Tuning a minibinder against a Yippee domain protein

Target, a Yippee domain-containing protein from Vitrella brassicaformis: MGRLFIQYYDKTTAHRCTTCGTHITAKQLVNWIGVMGQRQPAKNYGDCINVDFSSDFEQTLSSGTYTLRSVYCRVCRNYLGWKYVASGTGDPGNKEKEGTYMLLDDNLEPIEV

Starting binder, 63 residues: DELIEAIVKAAEEGDYERLEELLDELAKEPNFSKRLNELRRAFERKGMSIEFAKIAIQFFFNQ

Predicted complex (target, then binder):
């Protein structure tokens, strides 16, 4: 069995997986609040920890075509959101998303401090 | 779980109108995070993990 490395943020700023409490990201890492269609709130984060990824896949969204990967809690395997791996089309604004994470508010706690 | 099974079936059959209706119902449920993860597991049992990711991103988030 491989050794599991778990990292931690400051307890007062951390956003934790709602199922298992594992530290995932932090309030100060928010880049912007995603446009909430009428469905589910999400925020863009510059970094996260203690996660695993799916394989990469391509998908066309309203903002453009991307290479994405799903983000899962390393401990409990909850789906947390996705990572923008690469922009597939030439809109310059989409390049700013590369390397960032869209994580679902409902999968993180506390989401507000 | 009847809703989860119906969603997987609609996705398998390519019945996208039905899929959208069922996903709207899932999105209204309390504790969406738990239900979304139940759906993820159901898709994974069918070997459809990437299809789950695409569906979730497209229908719930579309950023």
């Amino acid at each position: 069995m491989g050794r599991l490395f778990i990292q931690y943020y400051d307890k007062t700023t951390a956003h934790r997986c709602t199922t298992c409490g594992t530290h995932i990201t932090a309030k100060q890492l928010v880049n912007w609040i995603g446009v909430m269609g009428q469905r589910q709130p999400a925020k863009n984060y510059g970094d996260c920890i203690n996660v695993d990824f799916s394989s990469d896949f391509e998908q066309t969204l309203s903002s453009g075509t991307y290479t994405l990967r799903s983000v899962y809690c390393r401990v409990c395997r909850n789906y947390l959101g996705w990572k923008y791996v690469a922009s597939g089309t030439g809109d310059p604004g989409n390049k700013e998303k590369e390397g960032t994470y869209m994580l679902l508010d409902d999968n993180l706690e506390p989401i507000e401090v | 779980d009847e809703l989860i099974e119906a969603i997987v079936k609609a996705a398998e059959e390519g019945d996208y109108e039905r899929l959208e209706e069922l996903l709207d119902e899932l999105a209204k449920e309390p504790n969406f995070s738990k239900r979304l993860n139940e759906l993820r597991r159901a898709f994974e049992r069918k070997g459809m993990s990437i299809e789950f990711a695409k569906i979730a991103i497209q229908f719930f988030f579309n950023q």

The site is built largely from the target's strands and neighboring loops. Helix 4 of the binder and the tail that follows it lie against target F57, Q59, L61 and W82. Helix 3 meets target Y72, the R77 to Y79 loop, D106 and N107, while helix 2 makes a salt bridge from its D24 to target R39.

Nothing here comes from experiment: all structures and binding effects are computational predictions. Each variant is made from the parent, the best design so far, and compared with it. Mutations always refer to the binder.

1. For R40→K, the predicted effect on binding is strongly unfavorable. In the parent, this helix 3 arginine rests against target Y72 and hydrogen bonds to the backbone of target R77. With lysine, the binder cannot be placed reliably on the target. Since the positive charge is conserved, the likelier loss is arginine's flat guanidinium group, which can lie against an aromatic ring. R40 stays.

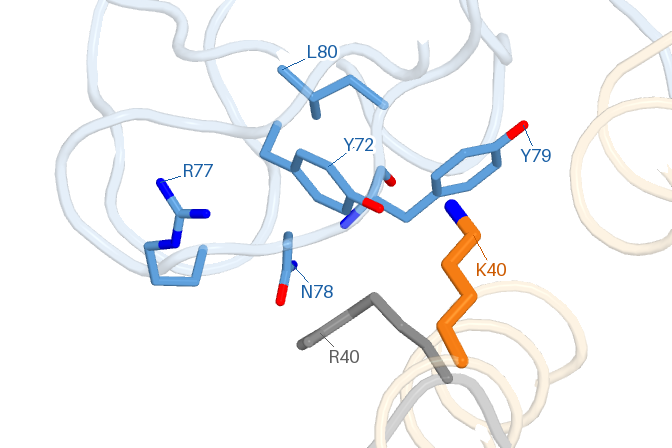
R40→K laid onto the parent's pose near target Y72, R77 and Y79, with the old side chain gray, the new one orange and target residues blue. These views use one predicted model apiece and draw its polar contacts as dashes; the text counts only contacts that most of the models share.

2. Should A27→G be adopted, the target is predicted to be held about as tightly. The alanine, in helix 2, only grazes target Q40, and the glycine hydrogen bonds to that residue through its backbone. Glycine also tends to loosen a helix, which may offset the new bond. The parent is unchanged.

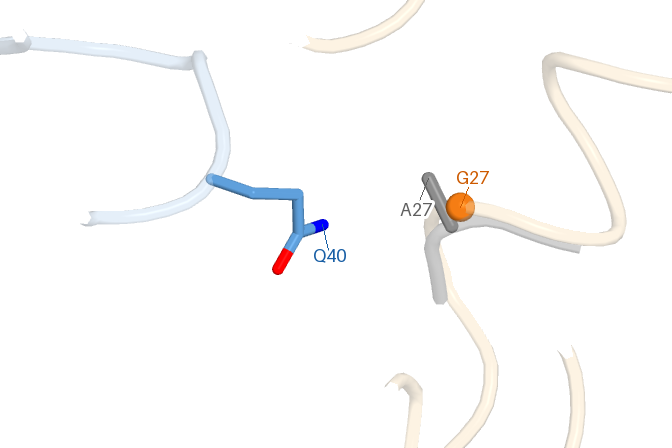
A27→G beside target Q40.

3. Carrying I57→M, the binder is essentially unchanged in predicted binding. This helix 4 isoleucine sits among target F57, Q59, L61 and W82. Methionine gives up target Q59 and reaches target L68, and a few contacts appear elsewhere, including binder F61 against target Y79. A flexible nonpolar chain seems able to adapt to this patch without fitting it any better, and I57 is retained.

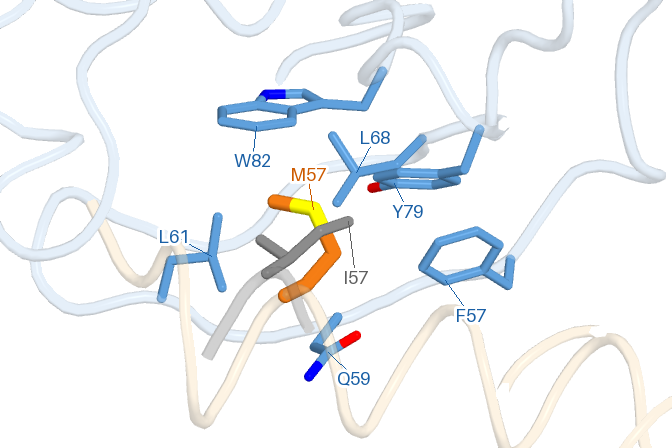
I57→M among target F57, Q59, L61, L68 and W82.

4. The computed effect of N37→R/F61→K is strongly unfavorable. Binder N37, in helix 3, touches target N78 and hydrogen bonds to the backbone of target Y79, while F61, in the tail, lies against target Q40, W82 and L104. No credible complex emerges for the variant. Putting a charge on a largely nonpolar surface is plausibly costly, as is replacing a compact amide with arginine, but either could be responsible. Both are dropped.

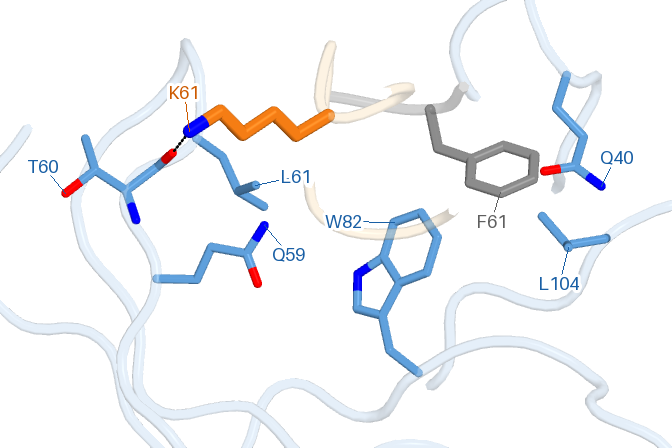
F61→K near target Q40, W82 and L104.

5. With A27→S/A56→I, the target is predicted to be held more tightly. Like the alanines they replace, S27 in helix 2 only brushes target Q40, and I56 in helix 4 only brushes target Y79. The differences lie elsewhere: binder F59 settles against target R39, F60 forms a backbone hydrogen bond with it, and K54 bonds to the backbone of target E58. Binder L36 and Q63 lose some contacts. A subtle reseating of the helices may explain the gain, though neither mutation can be credited alone. This variant becomes the parent.

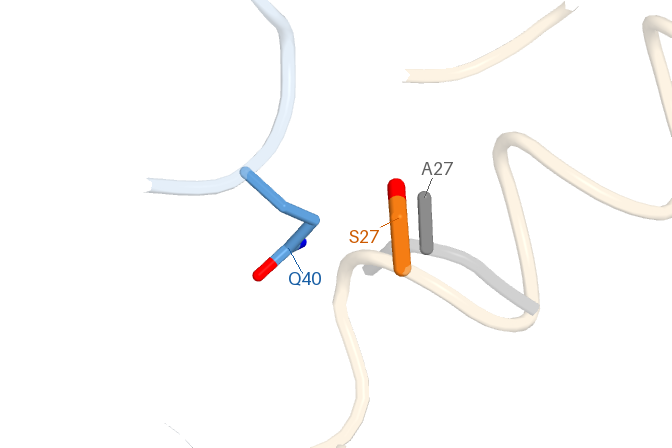
A27→S beside target Q40.

6. Bearing L36→S/F60→Y, the binder is impaired in predicted binding. Tyrosine at the end of helix 4 preserves the phenylalanine's contacts with target R39 and Q40. In helix 3, L36 lightly touches target Y79, L104 and N107, whereas serine makes no lasting contact. Suspicion therefore falls on the missing leucine bulk, although the new hydroxyl at position 60 is not tested separately. Neither is kept.

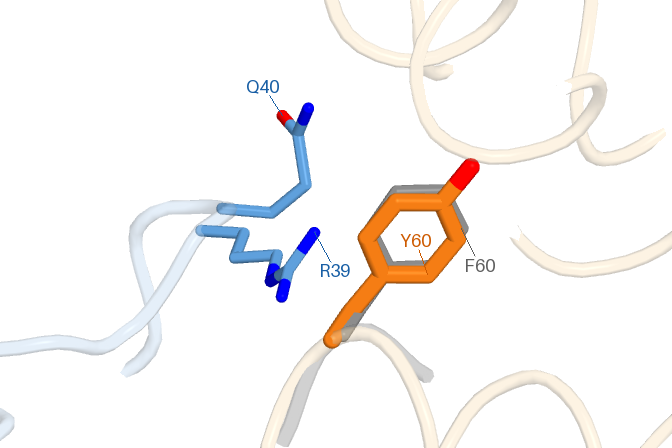
F60→Y against target R39 and Q40.

7. K54→N/F59→E has a strongly unfavorable predicted effect. Both positions are in helix 4. The long chain of K54 lies along target F57 and Q59, with hydrogen bonds to target E58 and Q59, and binder F59 leans on target R39. The variant has no dependable docked structure. Glutamate near an arginine may look attractive, but this pair also strips away much nonpolar surface, which could matter more. The parent stands.

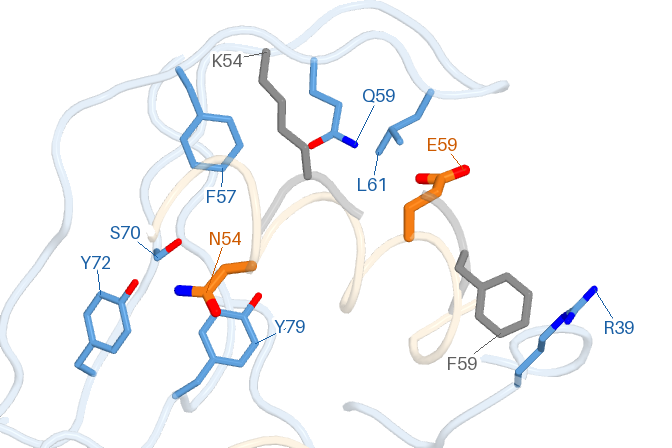
K54→N/F59→E laid onto the parent's pose near target R39, F57 and Q59.

8. Were L36→V/N37→D adopted, the target is expected to be held far more weakly. Again the binder finds no convincing position. Aspartate has the shape of asparagine but lacks its hydrogen bond donor, which may be needed at the backbone of target Y79. Valine shortens the side chain facing target Y79, L104 and N107, and suits a helix less well than leucine. The two effects cannot be separated, and both mutations are discarded.

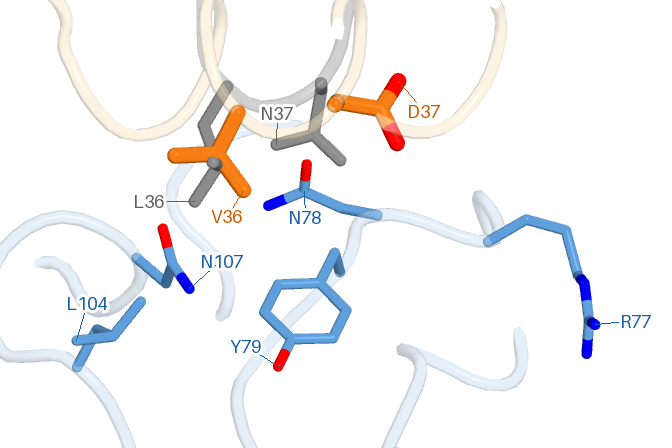
L36→V/N37→D near target N78, Y79, L104 and N107.

9. Carrying N37→Q/R40→F, the binder is improved in predicted binding. Glutamine preserves the asparagine's contacts with target N78 and Y79, and, being one carbon longer, also hydrogen bonds to target N107. Phenylalanine surrenders the arginine's bond to the backbone of target R77 but still lies against target Y72 and Y79. Nearby, binder S33 gains a hydrogen bond to the backbone of target D106, and binder R41 gains one to target N78. Read alongside R40→K, this suggests that position 40 needs a flat surface more than a charge, though the gain belongs to the pair. This is the new parent.

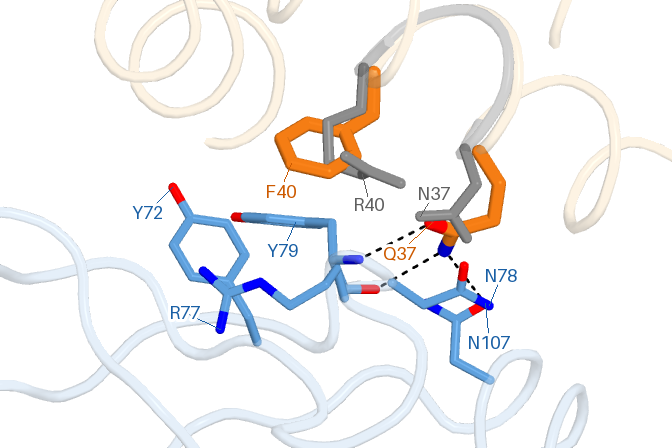
N37→Q/R40→F near target Y72, N78, Y79 and N107.

10. The modelled effect of S49→F/Q58→H is about neutral. In helix 4, phenylalanine at position 49 skims target Y72 just as serine does, so the added bulk finds little to cover. Histidine at position 58 loses the glutamine's hydrogen bond to target Q59 and remains only in light contact. Both positions appear peripheral, and the parent is retained.

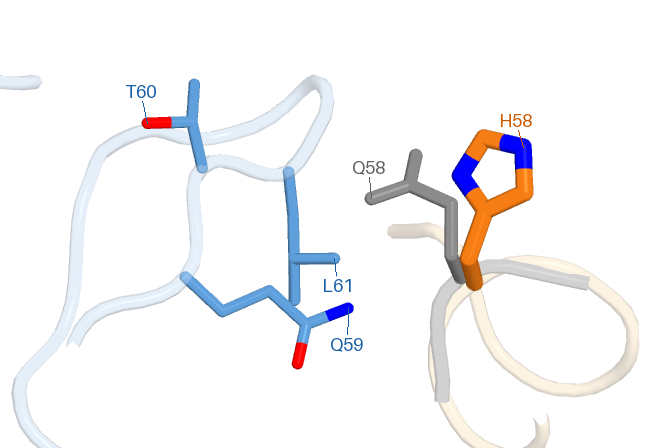
Q58→H near target Q59, T60 and L61.

11. Should A53→V/K54→L be adopted, the predicted hold on the target is far weaker. Valine keeps the alanine's contact with target F57 and adds target Y79, and leucine reproduces the lysine's contacts with target F57 and Q59. Binder Q58 gains a hydrogen bond to the backbone of target T60, while I50 comes away from target F57. These changes do not account for so large a drop. Crowding under helix 4 or loss of the lysine's charge may contribute. Both mutations are left behind.

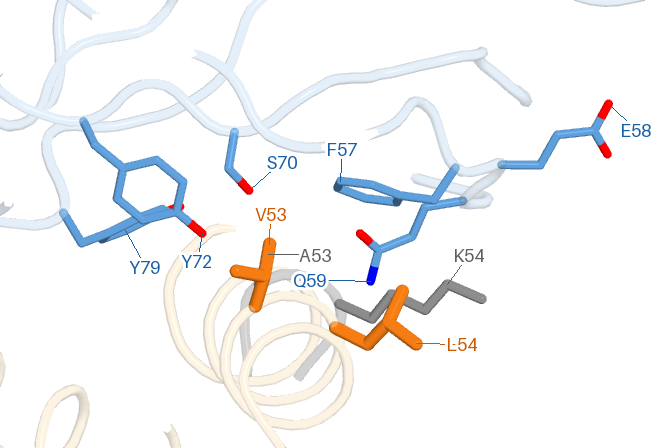
A53→V/K54→L near target F57, Q59 and Y79.

12. With I57→F, the binder is severely impaired in predicted binding. The ring still meets target F57, Q59 and W82, and trades target L61 for L68. Some contacts form elsewhere, but binder S33 loses its hydrogen bonds to target D106 and N107, and binder K54 loses its backbone bond to target Q59. Unlike pliable methionine, a rigid ring probably props the binder away from its polar partners. I57 stays.

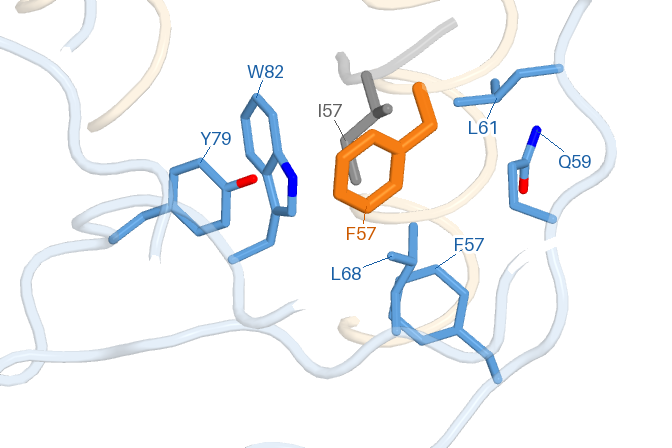
I57→F among target F57, Q59, L61, L68 and W82.

13. For Q37→E/F52→Y, the computed effect is strongly unfavorable. In the parent, Q37 hydrogen bonds to target N107 and the backbone of target Y79, and F52, in helix 4, rests on that same tyrosine. The variant yields no trustworthy binding mode. As with aspartate earlier, an acid at position 37 removes an amide donor, though the added hydroxyl at position 52 could also be poorly accommodated. The pair is rejected.

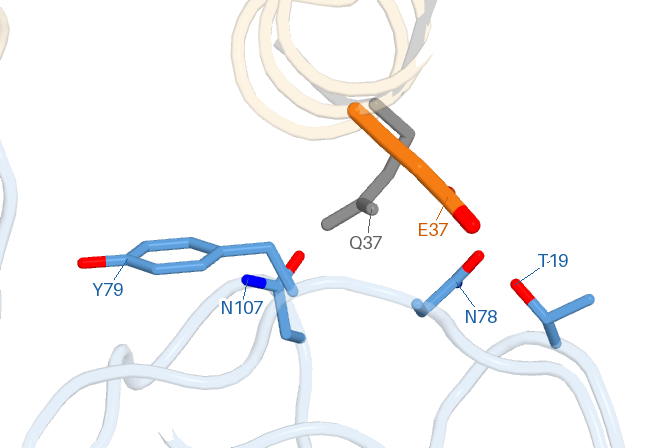
Q37→E laid onto the parent's pose near target N78, Y79 and N107.

14. If F60→T/N62→H is adopted, the target is expected to be held about equally tightly. Threonine touches target Q40 where phenylalanine touched R39, and binder S27 now contacts target R39. In the tail, histidine gives up the asparagine's contact with target L61 and its bond to the backbone of target S62, and binder Q63 loses its bonds to target S63. These tail interactions appear to contribute little, or to be easily compensated. The parent carries on.

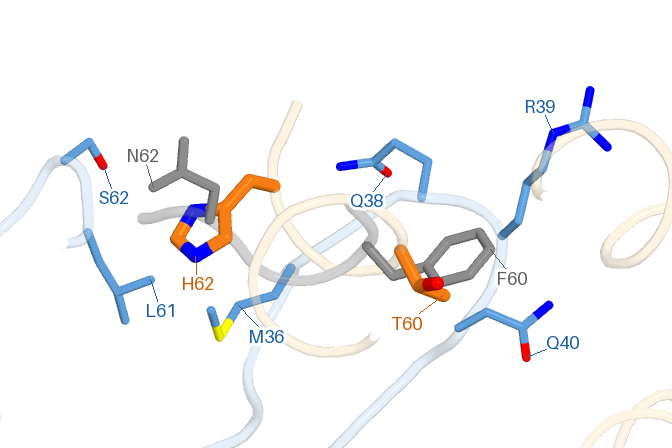
F60→T/N62→H near target R39, Q40, L61 and S62.

15. Carrying I57→V, the binder is improved in predicted binding. Valine, one carbon smaller, keeps target Q59, L61 and W82, releases target F57 and picks up L68. With methionine neutral and phenylalanine much worse, the series suggests a shallow nonpolar hollow where a compact side chain lets helix 4 sit more comfortably. Because this mutation comes alone, the gain is its own, and the variant becomes the parent.

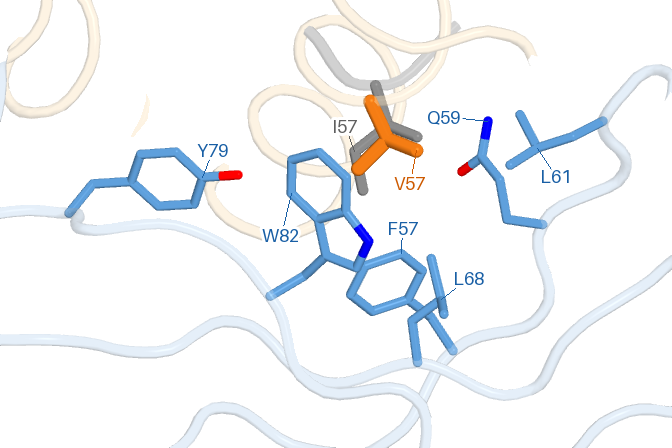
I57→V among target F57, Q59, L61, L68 and W82.

16. The predicted effect of D24→F/I50→F is strongly unfavorable. Replacing the helix 2 aspartate removes its salt bridge with target R39, and the new ring finds no stable partner. In helix 4, phenylalanine at position 50 contacts target F57 just as isoleucine does, while binder F60 slips off target Q40. The lost charge pair is the clearest suspect, though extra bulk at position 50 may share the blame. Neither is carried forward.

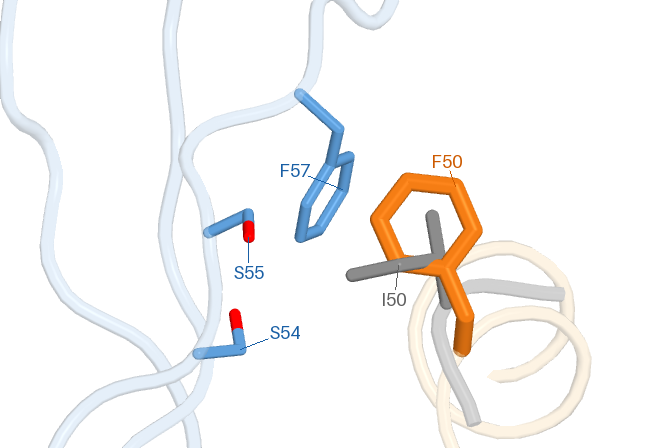
I50→F near target S54, S55 and F57.

17. Should K54→E/F61→L be adopted, the target is predicted to be held much more weakly. Glutamate keeps target F57 but loses the lysine's contact and backbone bond with target Q59. Leucine stays on target W82 but exchanges target M102 for M36 and L61. The whole binder shifts, and although helix 4 makes new contacts, binder S33 leaves target D106 and Q37 loses its bond to target N107. Changes on one side of the interface thus seem to unseat helix 3 on the other. The parent is kept.

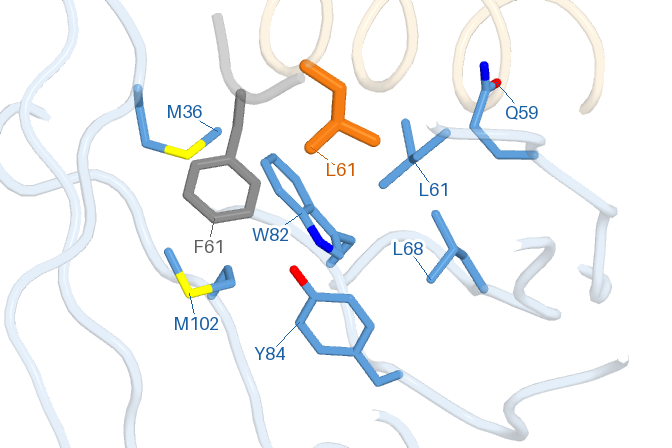
F61→L near target M36, L61, W82 and M102.

18. With L36→I, the binder is impaired in predicted binding. Leucine lightly touches target Y79, L104 and N107, while its isomer reaches only N107. Branching closer to the backbone probably fills this space less well and is less favorable in a helix, consistent with the poorer variants containing serine or valine here. Even a residue with faint contacts can matter, and L36 remains.

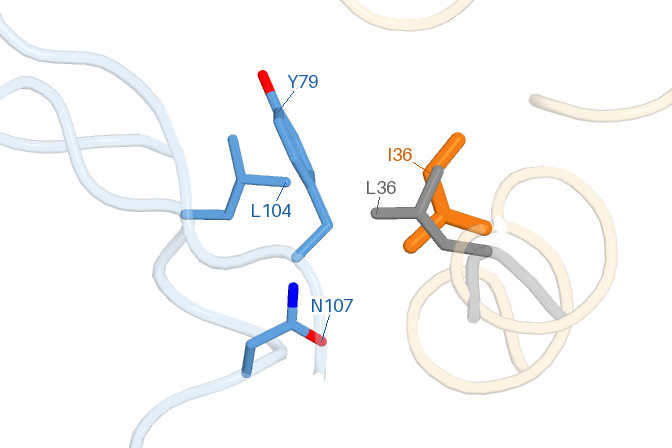
L36→I near target Y79, L104 and N107.

19. For S33→A/F59→M, the modelled effect is unfavorable. The helix 3 serine hydrogen bonds to target T18, N107 and the backbone of D106. Alanine still touches target D106 but makes none of these bonds. Methionine fails to maintain the phenylalanine's contact with target R39, and binder F60 loses target Q40. Each mutation removes something plausibly useful, and neither is adopted.

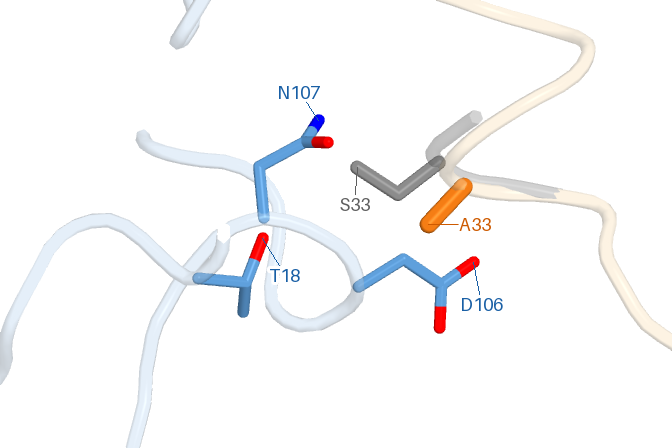
S33→A near target T18, D106 and N107.

The best design is variant 15, which carries A27→S/N37→Q/R40→F/A56→I/I57→V. It is predicted to bind far better than the starting binder, with a confidently modelled interface.

Final binder: DELIEAIVKAAEEGDYERLEELLDELSKEPNFSKRLQELFRAFERKGMSIEFAKIIVQFFFNQ

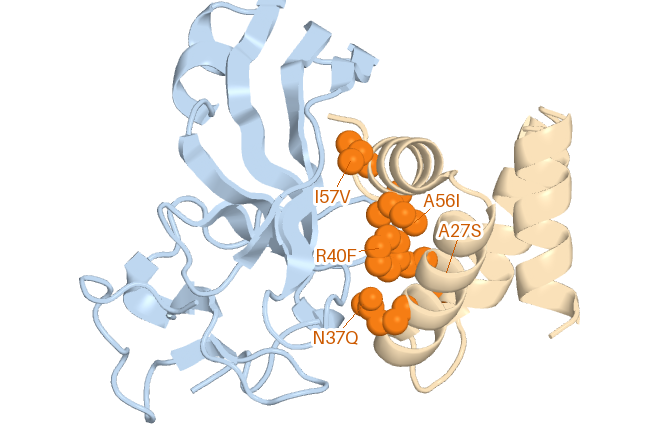
The whole final complex, with the target pale blue, the binder pale orange and side chains that differ from the start shown as orange spheres.

Against this target, the predictions favor a closely fitted helix 4, with a compact valine at binder position 57 over target L61, L68 and W82. They support keeping binder I50, A53 and K54 along target F57, binder F52 and I56 on target Y79, and binder F61 on target W82 and M102. On helix 3, they favor a small hydroxyl at position 33, leucine at 36, a neutral amide at 37 and a flat side chain at 40, preferably Q37 together with F40. Target R39 is best served by acidic partners, binder E20 and D24, with binder F59 lying alongside it.

The predictions argue most directly against an aromatic ring at binder position 57, lysine at 40 and isoleucine at 36. Charged residues at 37 and replacements of K54 or F61 also fare badly, although always in paired mutations. Binder positions 49, 58, 60 and 62 appear more forgiving.